Designing a nanobody against a PadR regulator domain

The target is the transcription regulator PadR N-terminal domain-containing protein from Sphaerisporangium.

Target sequence: MPGTYFLDHHDREVLAVLERGPLYGYLIMEALRLRAGEELDLPTGGLYPILRRLERLGYVRSAWVALDGRHRRTYELTEMGRQAHVR

Starting nanobody, numbered sequentially like the target: QVQLQESGGGLVQAGGSLRLSCAASGITISDYLRAWYRQTPGKQRERIAIILQGMPGFYVDSVKGRFTISRDDAKNTMYLQMNSLIPEDTAVYYCNLKEPEGIPGKQFWGRGTQVTVSS

A model of the two together, with the target as the first chain:
Amino acid sequence: MPGTYFLDHHDREVLAVLERGPLYGYLIMEALRLRAGEELDLPTGGLYPILRRLERLGYVRSAWVALDGRHRRTYELTEMGRQAHVR
Amino acid sequence: QVQLQESGGGLVQAGGSLRLSCAASGITISDYLRAWYRQTPGKQRERIAIILQGMPGFYVDSVKGRFTISRDDAKNTMYLQMNSLIPEDTAVYYCNLKEPEGIPGKQFWGRGTQVTVSS
């Protein structure tokens, strides 16, 4: 009913990048650059506002992971995010 | 001293396959963002595939579904499997290692290997 659920182009690109598993924010950015080809056109504020919005909406979750003595924040799709991406 | 050695390039007919290897010495590849680039004459070098430890590979659209990046950490080697080759894939292919922390200027390149796809 309000079918006002809306993912814009950048939201869908981030979901697509995360389809293959959890990624650090740095690698999400590198993967987006790879997919964009000649230019990457992110909205004001860059990648992290998109990730925060997707997390608030329930499409993405984050966790801290210890790797090689460092803690890094990873992002991954929730089940809702996987279903939204397929569409 | 760090050395990256590509191999596996050559001449192949369209529709064919090649597997490129990049063997590293003096450096442990699993600590780095691993990439393959290609360059045709008169054009800028293009990054076509990346992979990070424990993660799947990512590709530009022009090679997705045809090329696969992989690694063998025990051999300190990464690979690019190239299937369904087309003449547009003709280029010099380079392996590249880059610090995942995003610090510019700390990266290593191989010498390149020529891939030529004839119709």

All structures and effects described here come from a structural model and are predictions that no experiment has verified.

Step 1. P100M+E101D changes neighbouring residues in the binder's CDR3. The starting design, which is the first baseline, has no reliable placement on the target, so neither P100 nor E101 has a known partner. Predicted binding is essentially unchanged. Methionine frees the backbone from proline's ring, and aspartate holds the negative charge on a shorter side chain, but the position of the binder remains uncertain. The baseline stays.

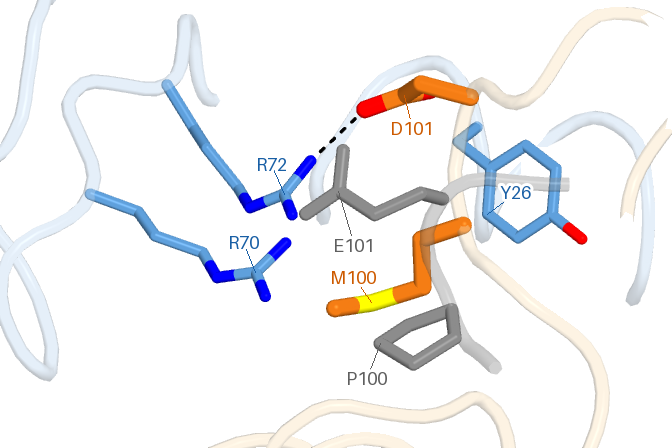
E101D and P100M with target Y26, R70 and R72; in the close-ups, old side chains are gray, new ones orange and target residues blue. The close-ups each come from a single predicted structure, whose polar contacts are dashed; only those that persist from model to model count as bonds in the text.

Step 2. Q53N+P100M pairs the same CDR3 methionine with a shorter amide in CDR2. Neither original residue has contacts that can be trusted. The modelled interface is about as good as before. The variant also fails to settle on the target, so it reveals little about either position, and the edits are not kept.

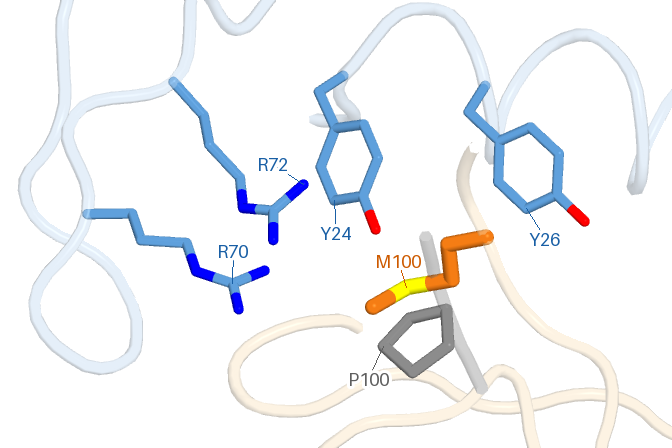
P100M with target Y24, Y26, R70 and R72.

Step 3. L52T+F58Y makes two hydrophobic CDR2 residues, both without established partners, more polar. The variant is predicted to bind more weakly and is dropped. Each edit introduces a hydroxyl group, which is costly to bury without a hydrogen bond. With no dependable model of the complex, however, that cost cannot be shown to be the cause.

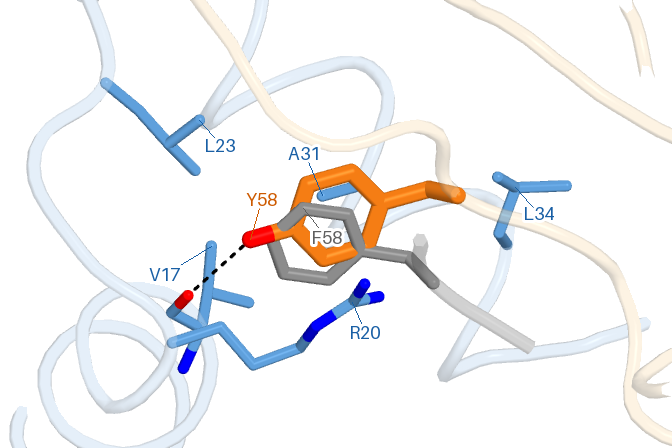
F58Y with target V17, R20, L23, A31 and L34.

Step 4. M55V+Y59W puts a short, branched side chain and a larger aromatic ring into CDR2. What M55 and Y59 touch in the baseline is unknown. Together the edits are expected to hurt. The binding geometry is still unresolved, leaving no contacts to explain the loss, and the starting design remains the baseline.

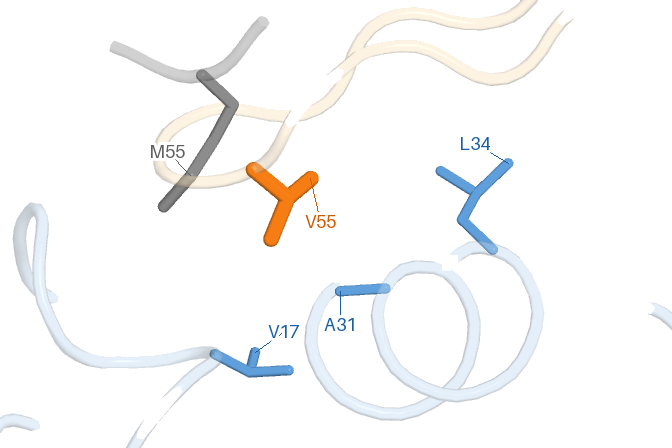
M55V with target V17, A31 and L34, the old binder superimposed on the new pose.

Step 5. E101D is now made alone, shortening a CDR3 glutamate that has no assigned partner. The modelled interface deteriorates, and the edit is set aside. The charge is the same, so reach or loop conformation may matter, though the binder is too poorly located to say which.

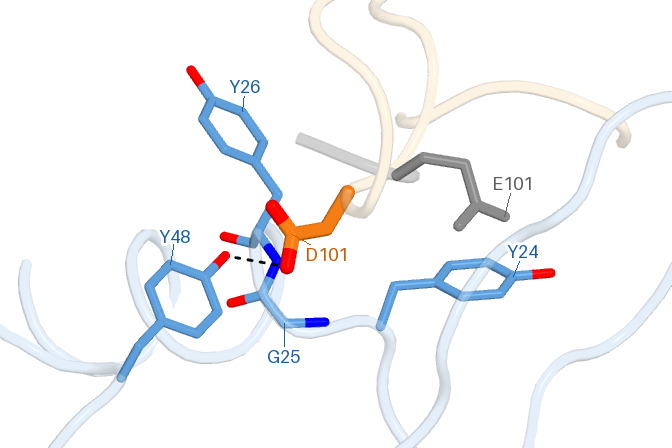
E101D with target Y24, G25, Y26 and Y48, the old binder overlaid on the new pose.

Step 6. L52V+P56D+K98W+E101H adds an acid to CDR2, trims a leucine there, and exchanges two charged CDR3 residues for aromatic ones. None of the four original residues has a defined role in binding. Weaker binding is predicted, and the baseline holds. No convincing complex emerges, and the loss cannot be traced to any one edit.

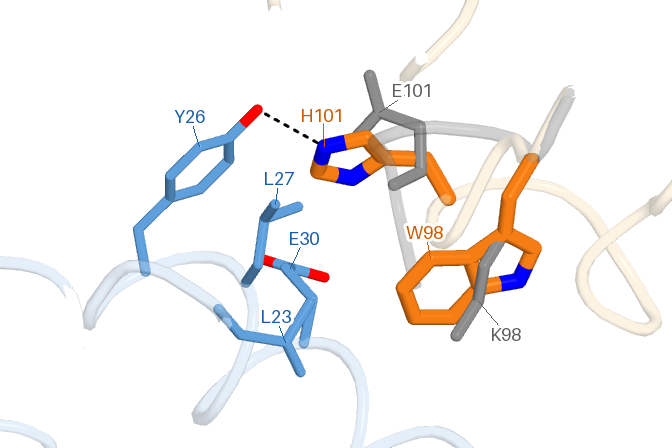
E101H and K98W with target L23, Y26, L27 and E30, the old binder superimposed on the new pose.

Step 7. L33I+L52Y+M55L+F58L reshapes hydrophobic side chains in CDR1 and CDR2, whose contacts are likewise undetermined. The set is expected to make little difference and is not adopted. Since neither design docks reliably, this is weak evidence that the positions tolerate change: there may be no good fit to disturb.

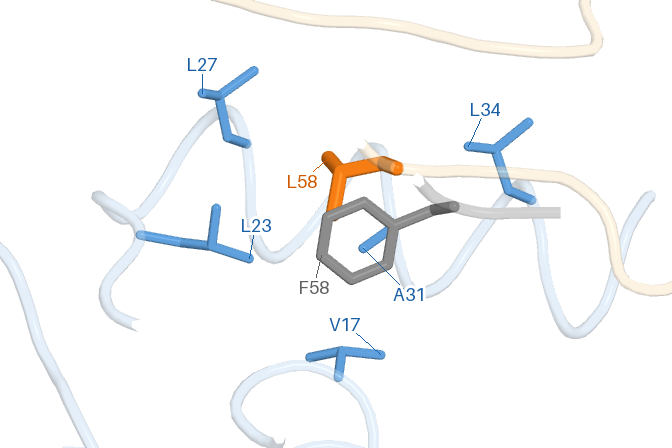
F58L with target V17, L23, L27, A31 and L34.

Step 8. I50H+L52T+G57L+E101R makes two CDR2 positions more polar, gives a glycine a bulky side chain, and reverses a charge in CDR3. The old residues again have no known partners. The variant is predicted to bind more weakly. Its placement is as uncertain as the baseline's, so the reason is unknown, and the edits are discarded.

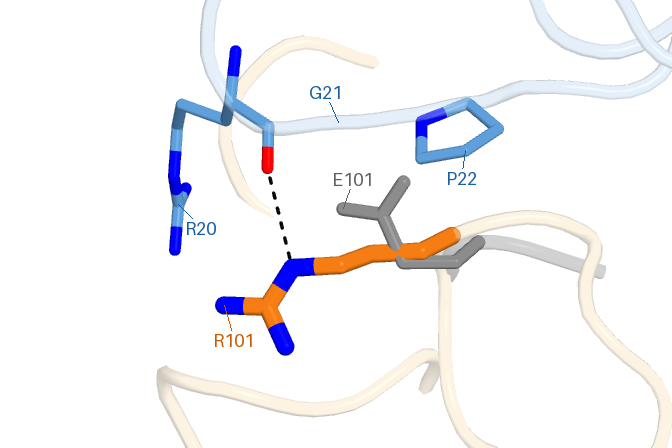
E101R with target R20, G21 and P22, the old binder overlaid on the new pose.

Step 9. D31K+P100M+E101D+G102K repeats the pair from step 1 and adds a lysine to each of CDR1 and CDR3, at positions with no contacts yet defined. The modelled interface improves, and this design becomes the baseline. The binder now has a credible place on the target. Its M100 rests against target Y26, and its D101 forms salt bridges with R70 and R72 in the target's strands. A flexible hydrophobic chain suits an aromatic ring, and a carboxylate suits clustered arginines. Yet these two edits did not help in step 1, so at least one lysine appears to be needed. The contacts do not show why, because K31 has no lasting partner and K102 only grazes target Y26.

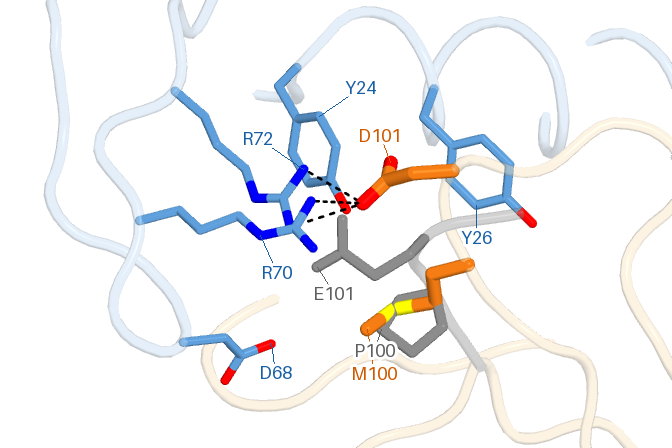
E101D and P100M with target Y24, Y26, D68, R70 and R72.

Step 10. L33Y+I50V enlarges one binder residue and shrinks another, in CDR1 and CDR2 respectively. Both L33 and I50 lie against E30 on a target helix. The variant is predicted to bind far more weakly and is rejected. It no longer holds a reliable position on the target. Tyrosine may crowd the helix, or valine may leave a gap beside E30, but the paired edits do not separate these possibilities.

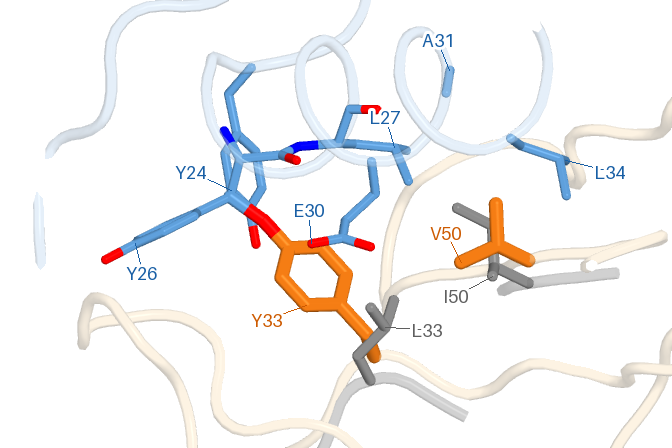
L33Y and I50V with target Y24, Y26, L27, E30, A31 and L34.

Step 11. D101N removes the charge from the binder's aspartate while nearly preserving its shape. In the baseline, D101 pairs with target R70 and R72. The edit is expected to hurt. N101 lies against target Y26 with the salt bridges gone, and binder E99 loses its backbone hydrogen bond to Y26. Binder M55 and P56 pick up contacts with target Y24 and R20 respectively, evidently without making up the loss. The negative charge probably holds this end of the interface in place, and D101 is retained.

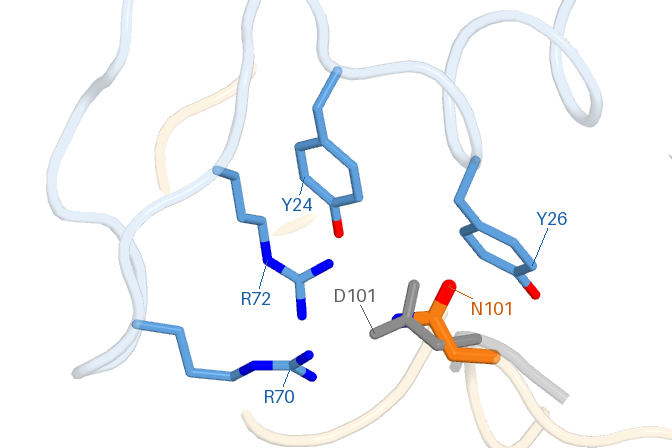
D101N with target Y24, Y26, R70 and R72.

Step 12. Q53N+P56I alters two CDR2 residues at the fringe of the interface: Q53 brushes target L67 and D68, and P56 brushes target R20. The design is predicted to bind more tightly, and both edits carry forward. N53 makes a hydrogen bond to the backbone of target P22, while I56 packs against R20, whose long aliphatic stem can accept a hydrophobic neighbour. Binder L52 also gains contact with target A31, and binder F58 with target L34 and R35. The whole loop seems to seat better, although neither edit can be credited alone.

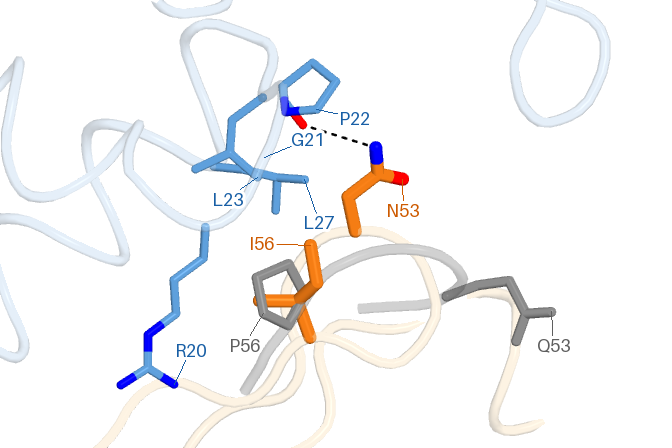
Q53N and P56I with target R20, G21, P22, L23 and L27, the old binder superimposed on the new pose.

Step 13. L52V+G57T changes the same loop. Binder L52 sits against target L23, L27 and A31, and G57 makes a backbone hydrogen bond to target R20. The modelled interface improves, giving a new baseline. Locally, contacts are lost: V52 keeps L23 and L27 but not A31, and T57 has only glancing contact with R20. Their neighbours shift, however. Binder I56 extends onto target G21 and L23, and binder F58 leaves target L34 and R35 for L23. The pair may help by letting the loop close more snugly around L23.

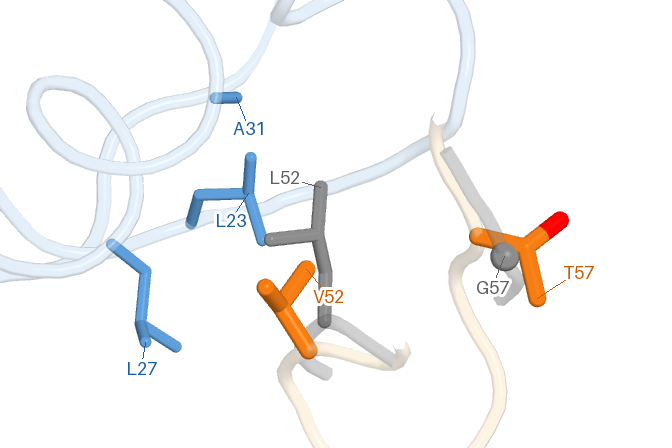
L52V and G57T with target L23, L27 and A31.

Step 14. D101N is made again in the current baseline, where D101 packs against target Y24, hydrogen-bonds to it, and forms a salt bridge with target R72. Much weaker binding is predicted, and the aspartate stays. With asparagine, the binder cannot be placed reliably at all. An amide can still form hydrogen bonds but cannot balance an arginine's charge. Together with step 11, this points to the charge as an anchor of this binding arrangement, even though position 101 gave no clear signal in the poorly placed starting design beyond mostly disfavouring change.

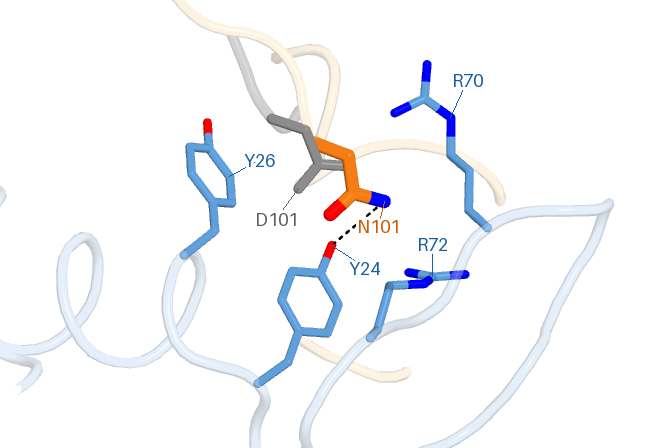
D101N with target Y24, Y26, R70 and R72.

Step 15. N53F+T57V+F58Y+D101E changes both interface loops. Binder N53 bonds to the backbone of target P22 and touches L23, and T57 skims target R20. F58 nestles among target V17, R20, L23 and A31, while D101 engages target Y24 and R72. The modelled interface deteriorates sharply, and the set is discarded. No dependable complex remains. Phenylalanine cannot make the side-chain hydrogen bond of N53, tyrosine brings a hydroxyl into a largely nonpolar patch, and glutamate may reach too far for the fit against Y24. Any of these could contribute.

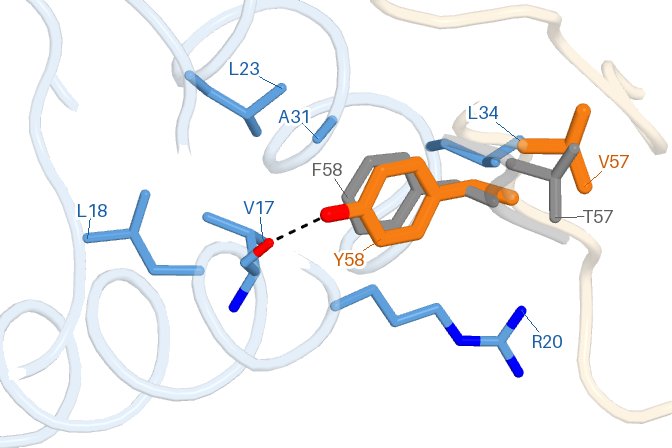
F58Y and T57V with target V17, L18, R20, L23, A31 and L34.

Step 16. F58M+I103P replaces the CDR2 ring that contacts target V17, R20, L23 and A31, along with a CDR3 isoleucine that lightly touches target T44. These edits are expected to hurt severely, and the baseline is unchanged. M58 still reaches V17 and A31 but loses R20 and L23, and P103 has no consistent partner. A new hydrogen bond from framework R47 to the backbone of target E30 does not compensate. Methionine probably covers the patch less well than a broad ring, though proline may also distort CDR3.

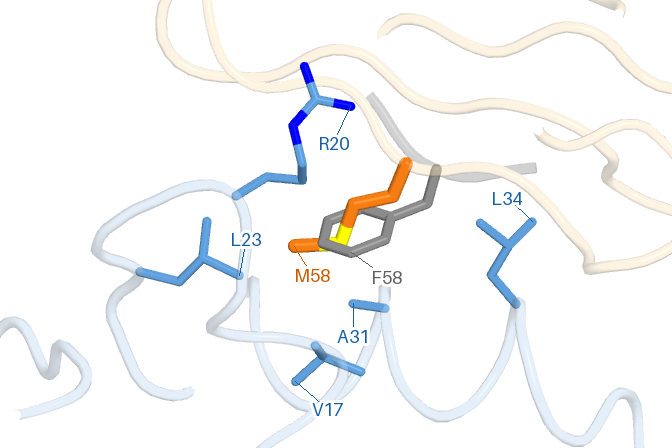
F58M with target V17, R20, L23, A31 and L34.

Step 17. I56H+K102M exchanges the binder isoleucine lying on target R20, G21 and L23, and the lysine at the edge of target Y26. The variant is predicted to bind more weakly and is not kept. H56 retains those contacts, adds target P22 and hydrogen-bonds to the backbone of R20, but binder F58 loses its contact with R20. M102 touches Y26 as lightly as lysine did. The histidine may displace its neighbour, or the lost positive charge may matter. Extra contacts at one position do not ensure a better interface.

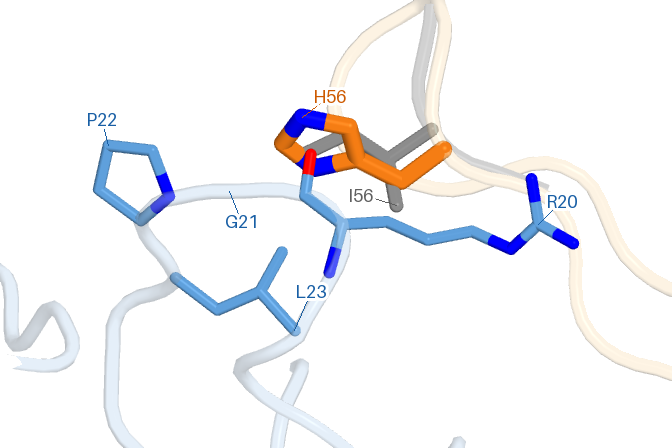
I56H with target R20, G21, P22 and L23.

Step 18. M55G removes a CDR2 side chain that has no persistent contact with the target. Tighter binding is predicted, and the edit joins the baseline. G55 makes no contact either. Indeed, binder V52 loses target L23, and binder N53 loses its bond to the backbone of target P22, so the contacts do not explain the gain. Glycine may let the loop turn with less strain.

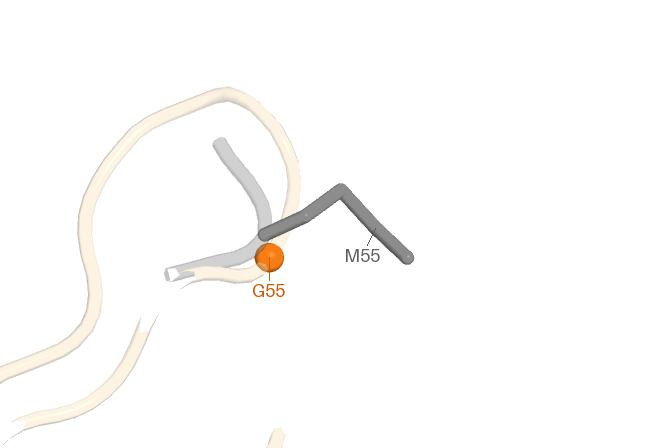
M55G, with no target residue close enough to be drawn.

Step 19. G54S+Y59E changes a CDR2 glycine with no steady partner and a tyrosine that just reaches target L34. The pair is expected to help and is carried forward. S54 remains out of contact, whereas E59 forms a salt bridge with target R20. That pairing is the likeliest source of the gain, although serine could also affect the loop's shape. Framework K64 now lies near R20 too, a potential repulsion that the new acid may partly offset.

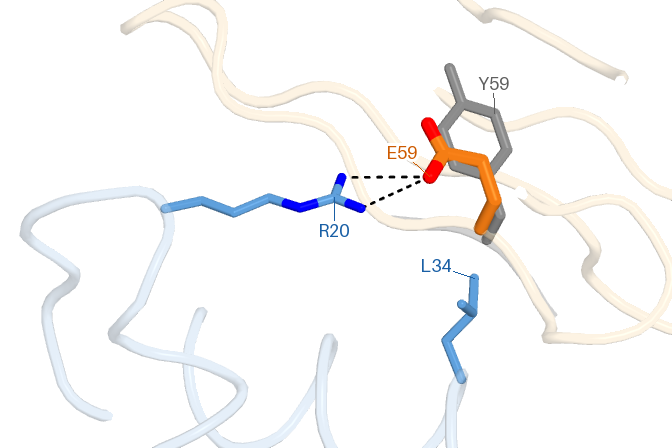
Y59E with target R20 and L34.

The design from step 19 is the best overall. It has a confidently modelled interface and is predicted to bind far more tightly than the starting nanobody. It carries D31K+L52V+Q53N+G54S+M55G+P56I+G57T+Y59E+P100M+E101D+G102K.

Final sequence: QVQLQESGGGLVQAGGSLRLSCAASGITISKYLRAWYRQTPGKQRERIAIIVNSGITFEVDSVKGRFTISRDDAKNTMYLQMNSLIPEDTAVYYCNLKEMDKIPGKQFWGRGTQVTVSS

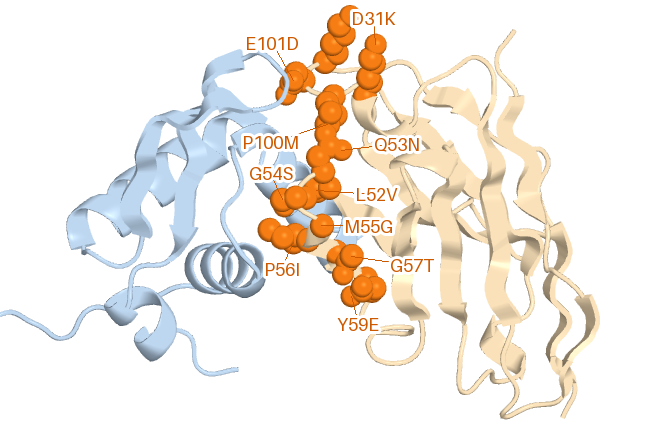
The whole final complex, with the target in pale blue, the binder in pale orange, and side chains that differ from the start as orange spheres.

The predictions favor a binder that combines hydrophobic packing with well-placed charges. The clearest requirement is an acid at binder position 101, where aspartate pairs with target R70 and R72 and both packs against and hydrogen-bonds to Y24. Beside it, binder M100 and the backbone of E99 engage target Y26, and I103 rests on target T44.

In CDR2, the favored side chains are a phenylalanine at 58 to cover target V17, L23 and A31, and branched aliphatic residues at 52, against target L27, and at 56, against target R20 and G21. R20 also takes hydrogen bonds from binder T57 and a salt bridge from E59. A small amide at binder 53 bonds to target D68, and glycine is preferred to methionine at 55. Target E30 is flanked by binder L33 and I50 and paired with R47 and K98, while framework R47 and V60 lie against target L34. The lysines at binder 31 and 102 came with the first reliable placement, though their role is unexplained.

Above all, the predictions argue against neutralizing binder D101. They also caution against replacing F58 or disturbing L33 and I50, although those changes were only made in combination with other edits. Further positive charge near target R20 and R35 is likely to be unfavorable, since binder K64 already sits close to both.